# A nanobody against the mycobacterial lipoprotein LpqH

Target, LpqH from an unclassified Mycobacterium (possibly one domain of it): MKSTTTSTDASATHSDSLTLAGTAFPLHDVQCRDMGGAVIVTAKTQSGEGVTVDAAGGKLETLDFSAGGIAYFWEPTSTGGAPPPTLTRDGDNYTVTGKIKQLHDYTKLSDFTFRATCPR

Starting nanobody: QVQLQESGGGLVQAGGSLRLSCAVSGSIDSAYVMDWYRQAPGKQRELVASLFPRDLTEYADSVKGRFTITRDNAKNTVYLQMNSLKPEDTAVYYCHAGRLFGLLRNSEYQYWGQGTQVTVSS

In silico complex, binder last:
Amino acid sequence: MKSTTTSTDASATHSDSLTLAGTAFPLHDVQCRDMGGAVIVTAKTQSGEGVTVDAAGGKLETLDFSAGGIAYFWEPTSTGGAPPPTLTRDGDNYTVTGKIKQLHDYTKLSDFTFRATCPR
Amino acid sequence: QVQLQESGGGLVQAGGSLRLSCAVSGSIDSAYVMDWYRQAPGKQRELVASLFPRDLTEYADSVKGRFTITRDNAKNTVYLQMNSLKPEDTAVYYCHAGRLFGLLRNSEYQYWGQGTQVTVSS
């Protein structure tokens, strides 16, 4: 008699999250504002800290988040010496990966992955 | 180190216009949103207008088409032009600068002005 496990893991493929320096922060309250060709994606961590991704024409403009009590920021003129993060959009799914500096210490870079799905 | 100072409030008859100013002293980076909030007596403070990075704007439904938020970067000042004023626009108006949802729990990354009274008589 077969009692094979059924593959019923929808939460793992649709979880909105920020991974920062190897630590995952689940995200909720994802909101997306489409403002004439600019899209601003915001979300919150469990502690109420937040993430903002600002993109225009498929190009990342700014990235701003706080997680674990530390604030991080990126824009083309404030990089901390890291290459620009990579923005990927697939329909309503946004992924941003790369290195980001701390807002108050430009020499401290962390690896990150942001993933969120815009609600319909 | 960053301070916001509103001016331009006052008494105006219904149908009139008023321009509020918010002078910004100090520096804020490009991730800040400049907002106007208002609070009428006995009501919760409500968002009226937002000026996002690159001058993208958003307005509360109750003021859309009548109010316009702008900035003059040379003067480091944000304006709220209020036209076709109604008695229900009577409130204290507050200038606010905050990072866009990124640091909702940390007051270090947002600033409030002291408020300016707008009174619209019928």

The site lies mainly on target strands, from R33 to F73, with E75, L103 and H104 in loops. Numbering is sequential along each chain, not by an antibody scheme. All structures and binding effects here are computed estimates that only experiments could confirm. Each design edits the incumbent, the best design so far.

## The CDR3 loop

Q: Binder G102 only grazes target E49, G50 and S66. What follows from G to E at position 102?

A: The design ranks about the same, and the incumbent stays. E102 merely brushes target E49 and G50, so the added charge probably has little to act on.

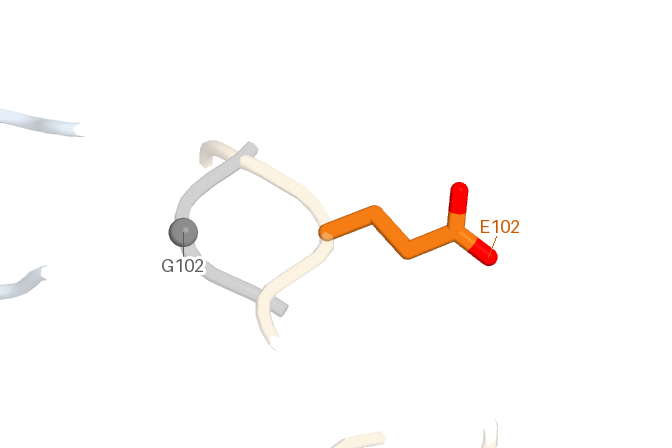
G to E at binder position 102, with the old binder laid onto the new pose (old side chain gray, new orange, target residues blue, though none is close enough to draw here). The close-ups each come from a single predicted structure, whose polar contacts are dashed; some don't hold up in repeat predictions, and the text doesn't count them.

Q: Binder R99 forms a salt bridge with target D64 and lies against target L103. How does R to N at position 99 fare?

A: It ranks lower and is dropped. No reliable pose emerges. Short, neutral asparagine presumably supplies neither the reach nor the charge that pairs with target D64.

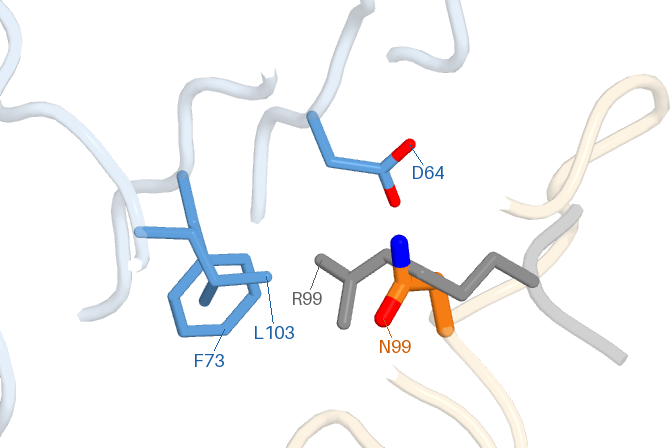
R to N at binder position 99, with target D64, F73 and L103.

## CDR1 and CDR2 at the edges of the site

Q: In CDR2, binder F52 rests on target R33, M35 and I40. What does F to V at position 52 do?

A: Predicted affinity is lower, so F52 stays. The model cannot place the variant with confidence, but valine is probably too small to cover three side chains as a ring does.

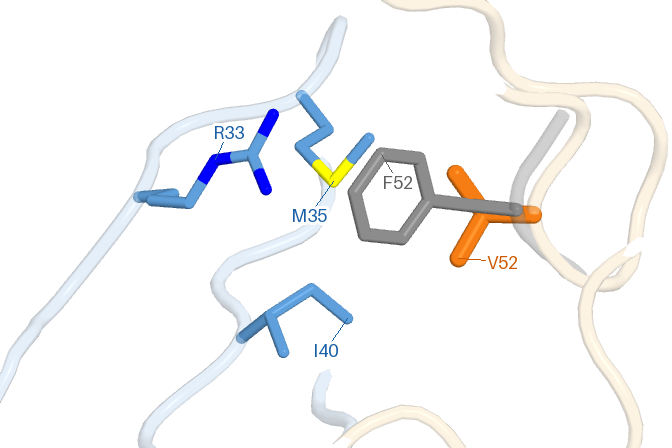
F to V at binder position 52, with target R33, M35 and I40.

Q: In CDR1, binder A31 sits against target F73. What about A to R at position 31?

A: The calculation disfavors it, and A31 remains. The pose is uncertain, though a long, charged side chain may be hard to accommodate beside the target's ring.

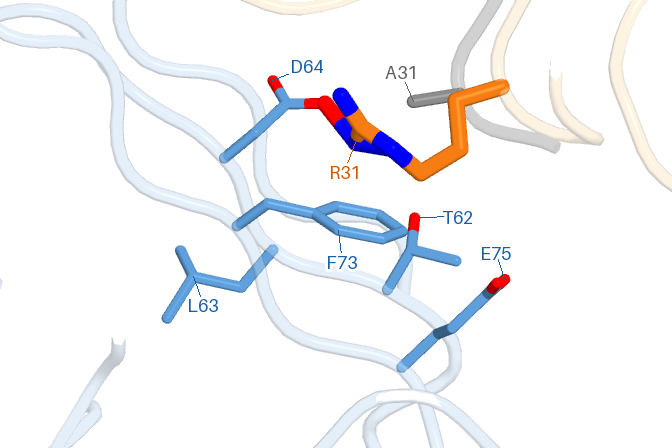
A to R at binder position 31, with target T62, L63, D64, F73 and E75.

Q: Binder R54 makes a salt bridge with target D54 and touches target E61. How does R to M at position 54 compare?

A: This design ranks lower and is set aside, with no dependable pose. Methionine is long but uncharged, which suggests that this acidic patch needs the positive charge.

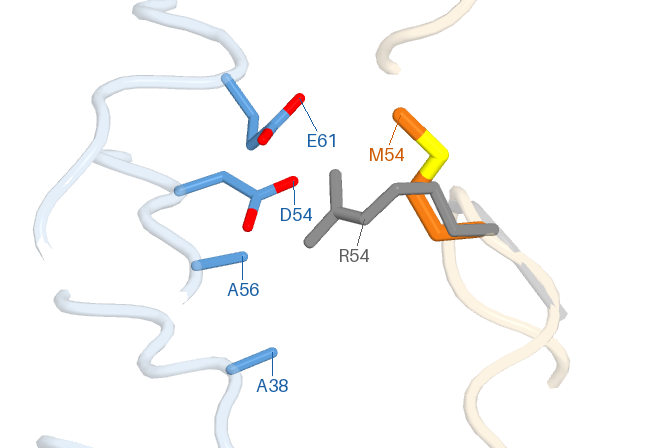
R to M at binder position 54, laid onto the earlier pose, with target A38, D54, A56 and E61.

Q: Binder F52 still covers target R33, M35 and I40. What comes of F to W at position 52?

A: Predicted affinity is higher, and this becomes the incumbent. W52 meets the same three residues. Its broader ring probably covers the nonpolar side chains and the arginine more fully, consistent with the loss seen for valine. CDR3 also sits differently in this model, with binder F101 moving from target R33 and T42 to the strand around target D64.

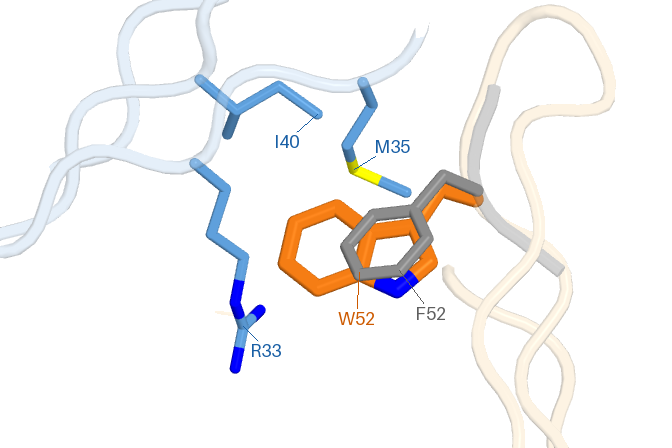
F to W at binder position 52, with target R33, M35 and I40.

## Across the three loops

Q: Binder L56 touches target M35 and binder L100 touches target T52, while binder E58 and R99 form salt bridges with target R33 and D64, respectively. What happens with L to K at position 56, E to K at 58, R to N at 99 and L to M at 100 together?

A: The design ranks far lower and is discarded. It has no trustworthy pose. Two salt bridges are given up, and the lysines may repel target R33. The edit at 99 was unfavorable alone, but the shares of the others are unknown.

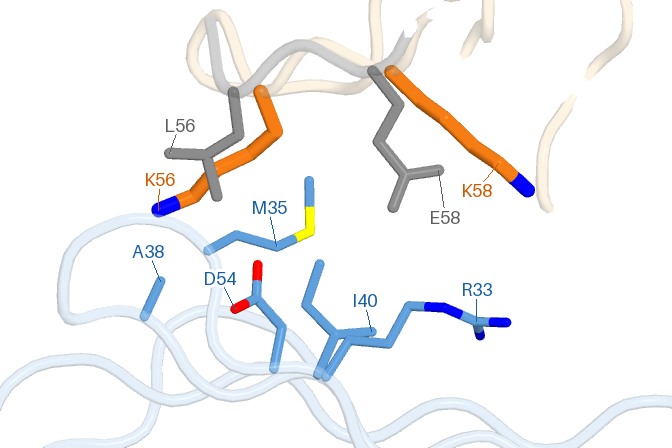
L to K at binder position 56 and E to K at 58, with target R33, M35, A38, I40 and D54.

Q: Binder I28 has no lasting contact with the target. What is the effect of I to L at position 28?

A: The rank is essentially unchanged, and I28 stays. Leucine makes no steady contact either, so this conservative edit likely leaves the interface alone.

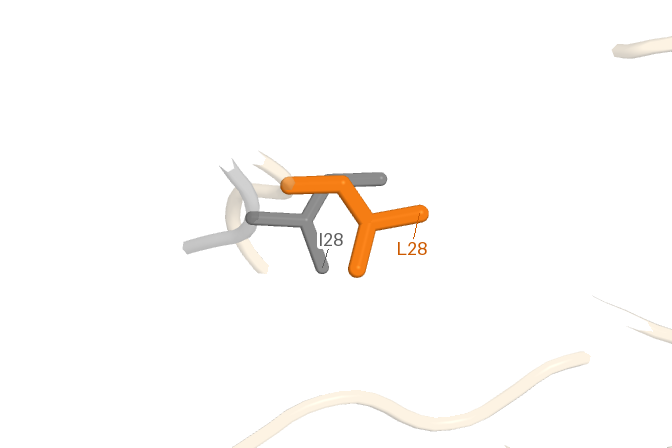
I to L at binder position 28, with no target residue close enough to draw.

Q: Binder F101 now lies across target G50, D64, F65, S66 and A71. How does F to W at position 101 rank?

A: It is about level with the incumbent and is not carried forward. W101 gains a hydrogen bond to target D64 and trades target A71 for V51. The contacts do not explain why the new bond brings no benefit.

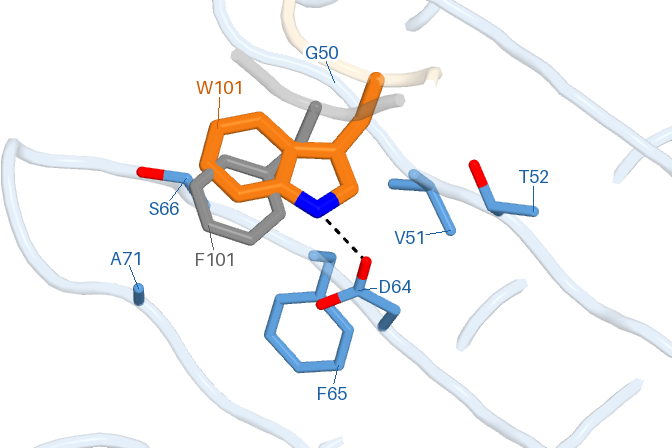
F to W at binder position 101, with target G50, V51, T52, D64, F65, S66 and A71.

Q: Binder A31 now touches both target D64 and F73. What does A to G at position 31 change?

A: Predicted affinity holds steady, so A31 is retained. Glycine hardly reaches either residue, but binder D29 settles against target F73 and may compensate. Together with the arginine result, this suggests that the position suits small residues.

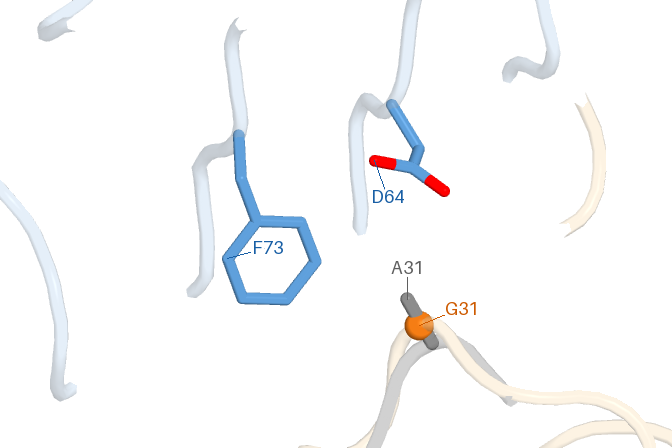
A to G at binder position 31, with target D64 and F73.

Q: Binder L56 touches target M35, binder F101 covers the patch around target D64, binder L103 has no steady partner, and binder L104 touches target K44. What follows from L to Y at position 56, F to W at 101, L to A at 103 and L to G at 104?

A: The calculation favors the combination, and all four edits enter the incumbent. Binder Y56 reaches target R33 as well as M35. Binder W101 keeps the old contacts, adds target E49 and hydrogen-bonds to target D64. Binder A103 and G104 make no steady contact, while binder D29 rests on target F73. The larger rings are plausible contributors, but this design cannot apportion credit, and W101 alone made no difference earlier.

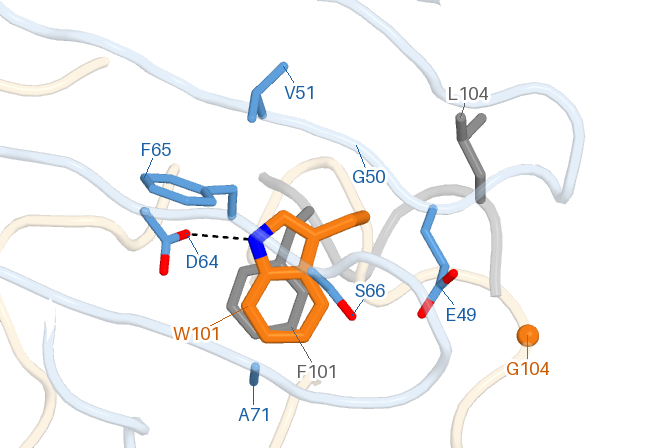
F to W at binder position 101 and L to G at 104, with target E49, G50, V51, D64, F65, S66 and A71.

## The polar contacts and their neighbors

Q: Binder E108 hydrogen-bonds to target H104. How does E to D at position 108 fare?

A: It ranks lower, and E108 stays. Aspartate makes no steady contact, and binder W101 loses its packing against target E49, F65 and A71. The charge is the same but the side chain is one carbon shorter, so reach appears to matter, perhaps also for holding CDR3 in place.

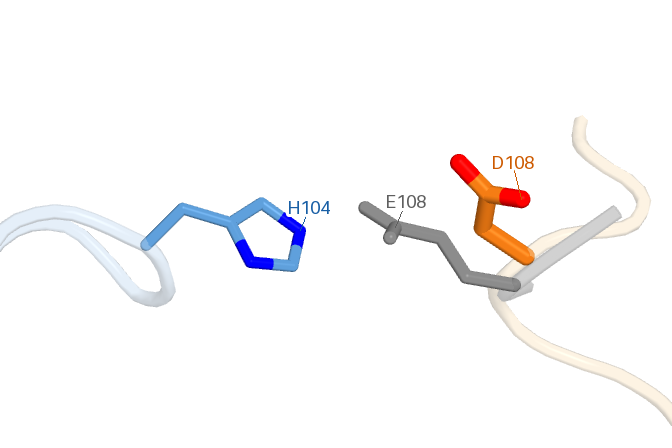
E to D at binder position 108, with target H104.

Q: Binder D29 touches target F73, binder R54 pairs with target D54, binder Y56 covers target R33 and M35, and binder E108 bonds to target H104. What results from D to L at position 29, R to F at 54, Y to F at 56 and E to K at 108?

A: Predicted affinity is far lower, and none of the edits is kept. The model finds no convincing pose. Losing the salt bridge at 54 and the hydrogen bond at 108 would fit the single edits at those positions, but no one edit can be blamed.

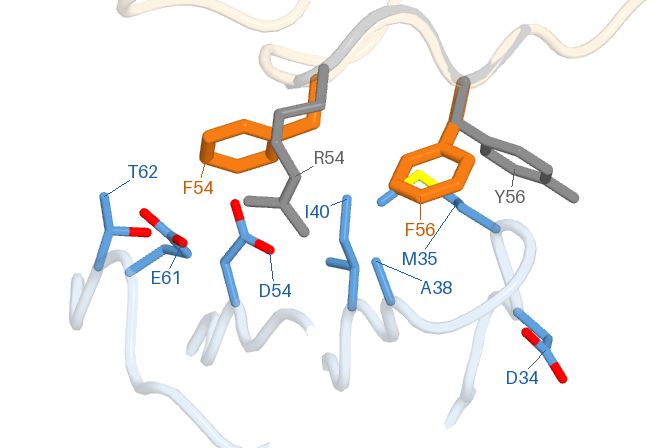
R to F at binder position 54 and Y to F at 56, laid onto the earlier pose, with target D34, M35, A38, I40, D54, E61 and T62.

Q: Binder D29 touches target F73, binder S30 hydrogen-bonds to target E75, binder E58 pairs with target R33, and binder W101 packs around and bonds to target D64. What about D to N at position 29, S to G at 30, E to A at 58 and W to I at 101?

A: The calculation strongly disfavors this design, leaving the incumbent in place. No pose is reliable. The edits remove a large ring and side chains that made a salt bridge and hydrogen bonds, so the loss may have several causes.

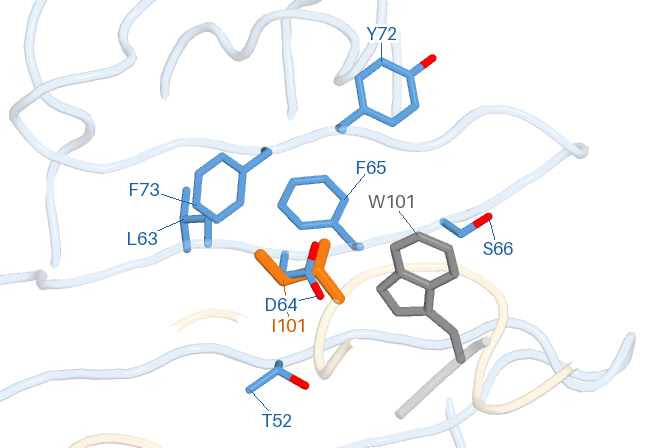
W to I at binder position 101, laid onto the earlier pose, with target T52, L63, D64, F65, S66, Y72 and F73.

## The central strands

Q: Binder W52 now rests on target R33, I40 and T42. What does W to F at position 52 do in this setting?

A: The design ranks lower, so W52 remains. Phenylalanine only grazes target R33, and the pose shifts. Binder A31, Y56 and W101 lose their packing on target D64, R33 and E49, respectively. The larger ring seems to help seat all three loops.

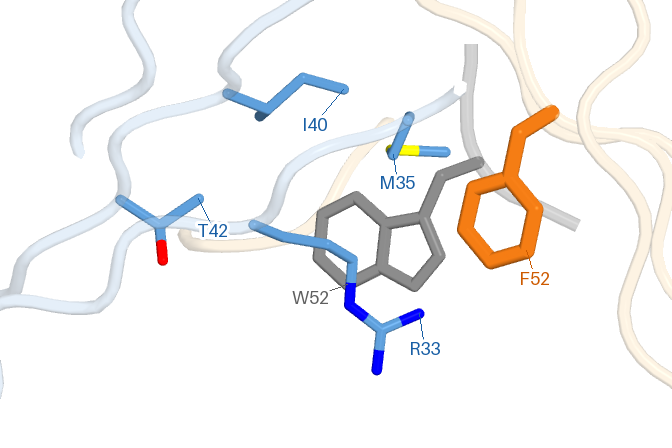
W to F at binder position 52, with target R33, M35, I40 and T42.

Q: Binder L100 touches target T42. How does L to H at position 100 compare?

A: It ranks higher and becomes the incumbent. H100 keeps target T42 and adds target K44, although binder Y109 no longer packs against target H104. A flat, polar ring may suit these polar neighbors better than leucine does.

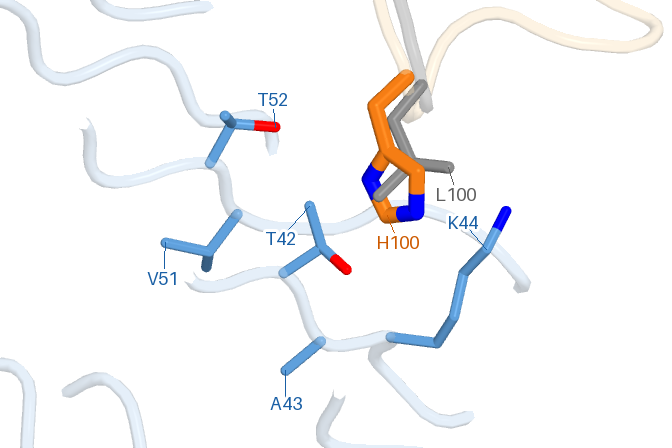
L to H at binder position 100, with target T42, A43, K44, V51 and T52.

Q: Binder G104 has no steady target contact. What comes of G to L at position 104?

A: The calculation shows no real preference, and G104 stays. Leucine touches target G48, and binder Y109 replaces binder E108 in packing on target H104. Position 104 appears tolerant, so glycine there is unlikely to explain the earlier four-edit gain.

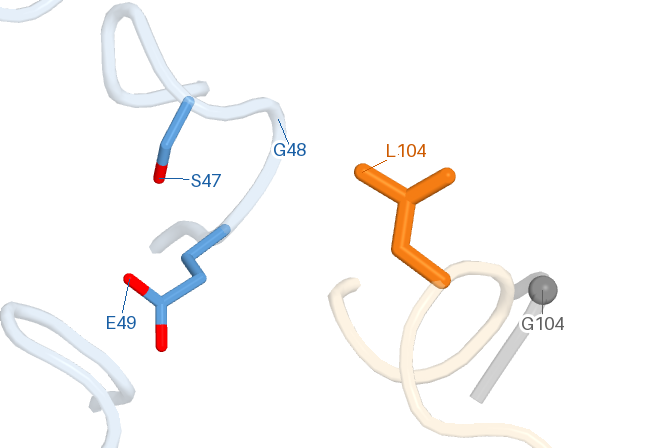
G to L at binder position 104, with target S47, G48 and E49.

Q: Binder W101 covers target E49, G50, D64, F65, S66 and A71, and hydrogen-bonds to D64, including its backbone. What follows from W to F at position 101?

A: Predicted affinity is lower, and W101 is kept. Phenylalanine retains most of the packing but loses target E49 and the hydrogen bonds, while binder H100 lets go of target K44. Since the two rings tied earlier, tryptophan's advantage probably depends on the surrounding edits.

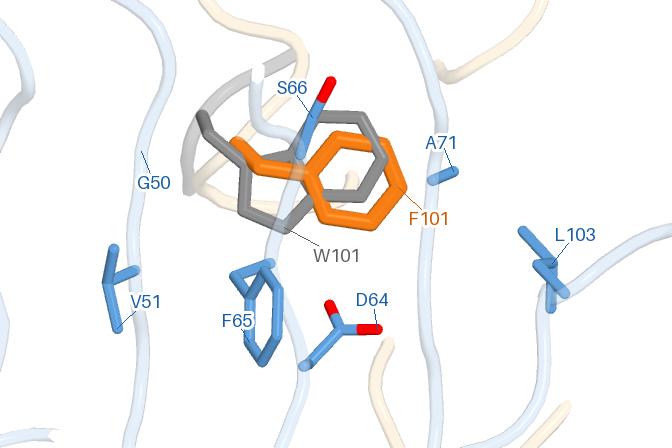
W to F at binder position 101, with target G50, V51, D64, F65, S66, A71 and L103.

## The resulting interface

The best design overall is the one that introduced H100. It differs from the start by binder W52, Y56, H100, W101, A103 and G104. It ranks far higher than the starting nanobody, and its predicted interface is moderately confident.

Its sequence: QVQLQESGGGLVQAGGSLRLSCAVSGSIDSAYVMDWYRQAPGKQRELVASLWPRDYTEYADSVKGRFTITRDNAKNTVYLQMNSLKPEDTAVYYCHAGRHWGAGRNSEYQYWGQGTQVTVSS

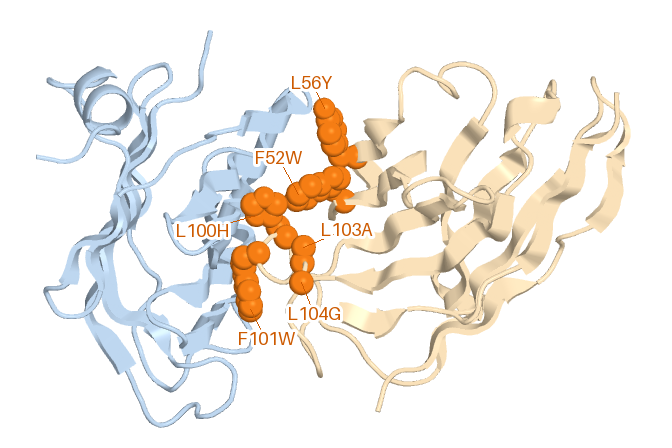
The whole final complex, with the target pale blue, the binder pale orange and side chains that differ from the start as orange spheres.

The predictions favor two large aromatic anchors: binder W52 over target R33, I40 and T42, and, in this final setting, binder W101 across the patch at target D64. They also favor histidine at binder 100, beside target T42 and K44. Binder Y56 covers target R33 and M35, though its own contribution is untested.

Around these, the predictions favor long, charged side chains: binder R54 for target D54, binder R99 for target D64 and binder E108 for target H104. The model also pairs binder E58 with target R33, binder S30 with target E75, binder R105 with target E49 and binder Y109 with target H104, but no single edit tests these contacts.

Binder position 31 does best with a small residue, while 28, 102 and 104 tolerate the edits tried. The calculation disfavors shrinking the anchors, neutralizing the arginines at 54 and 99, shortening E108 and placing arginine at 31.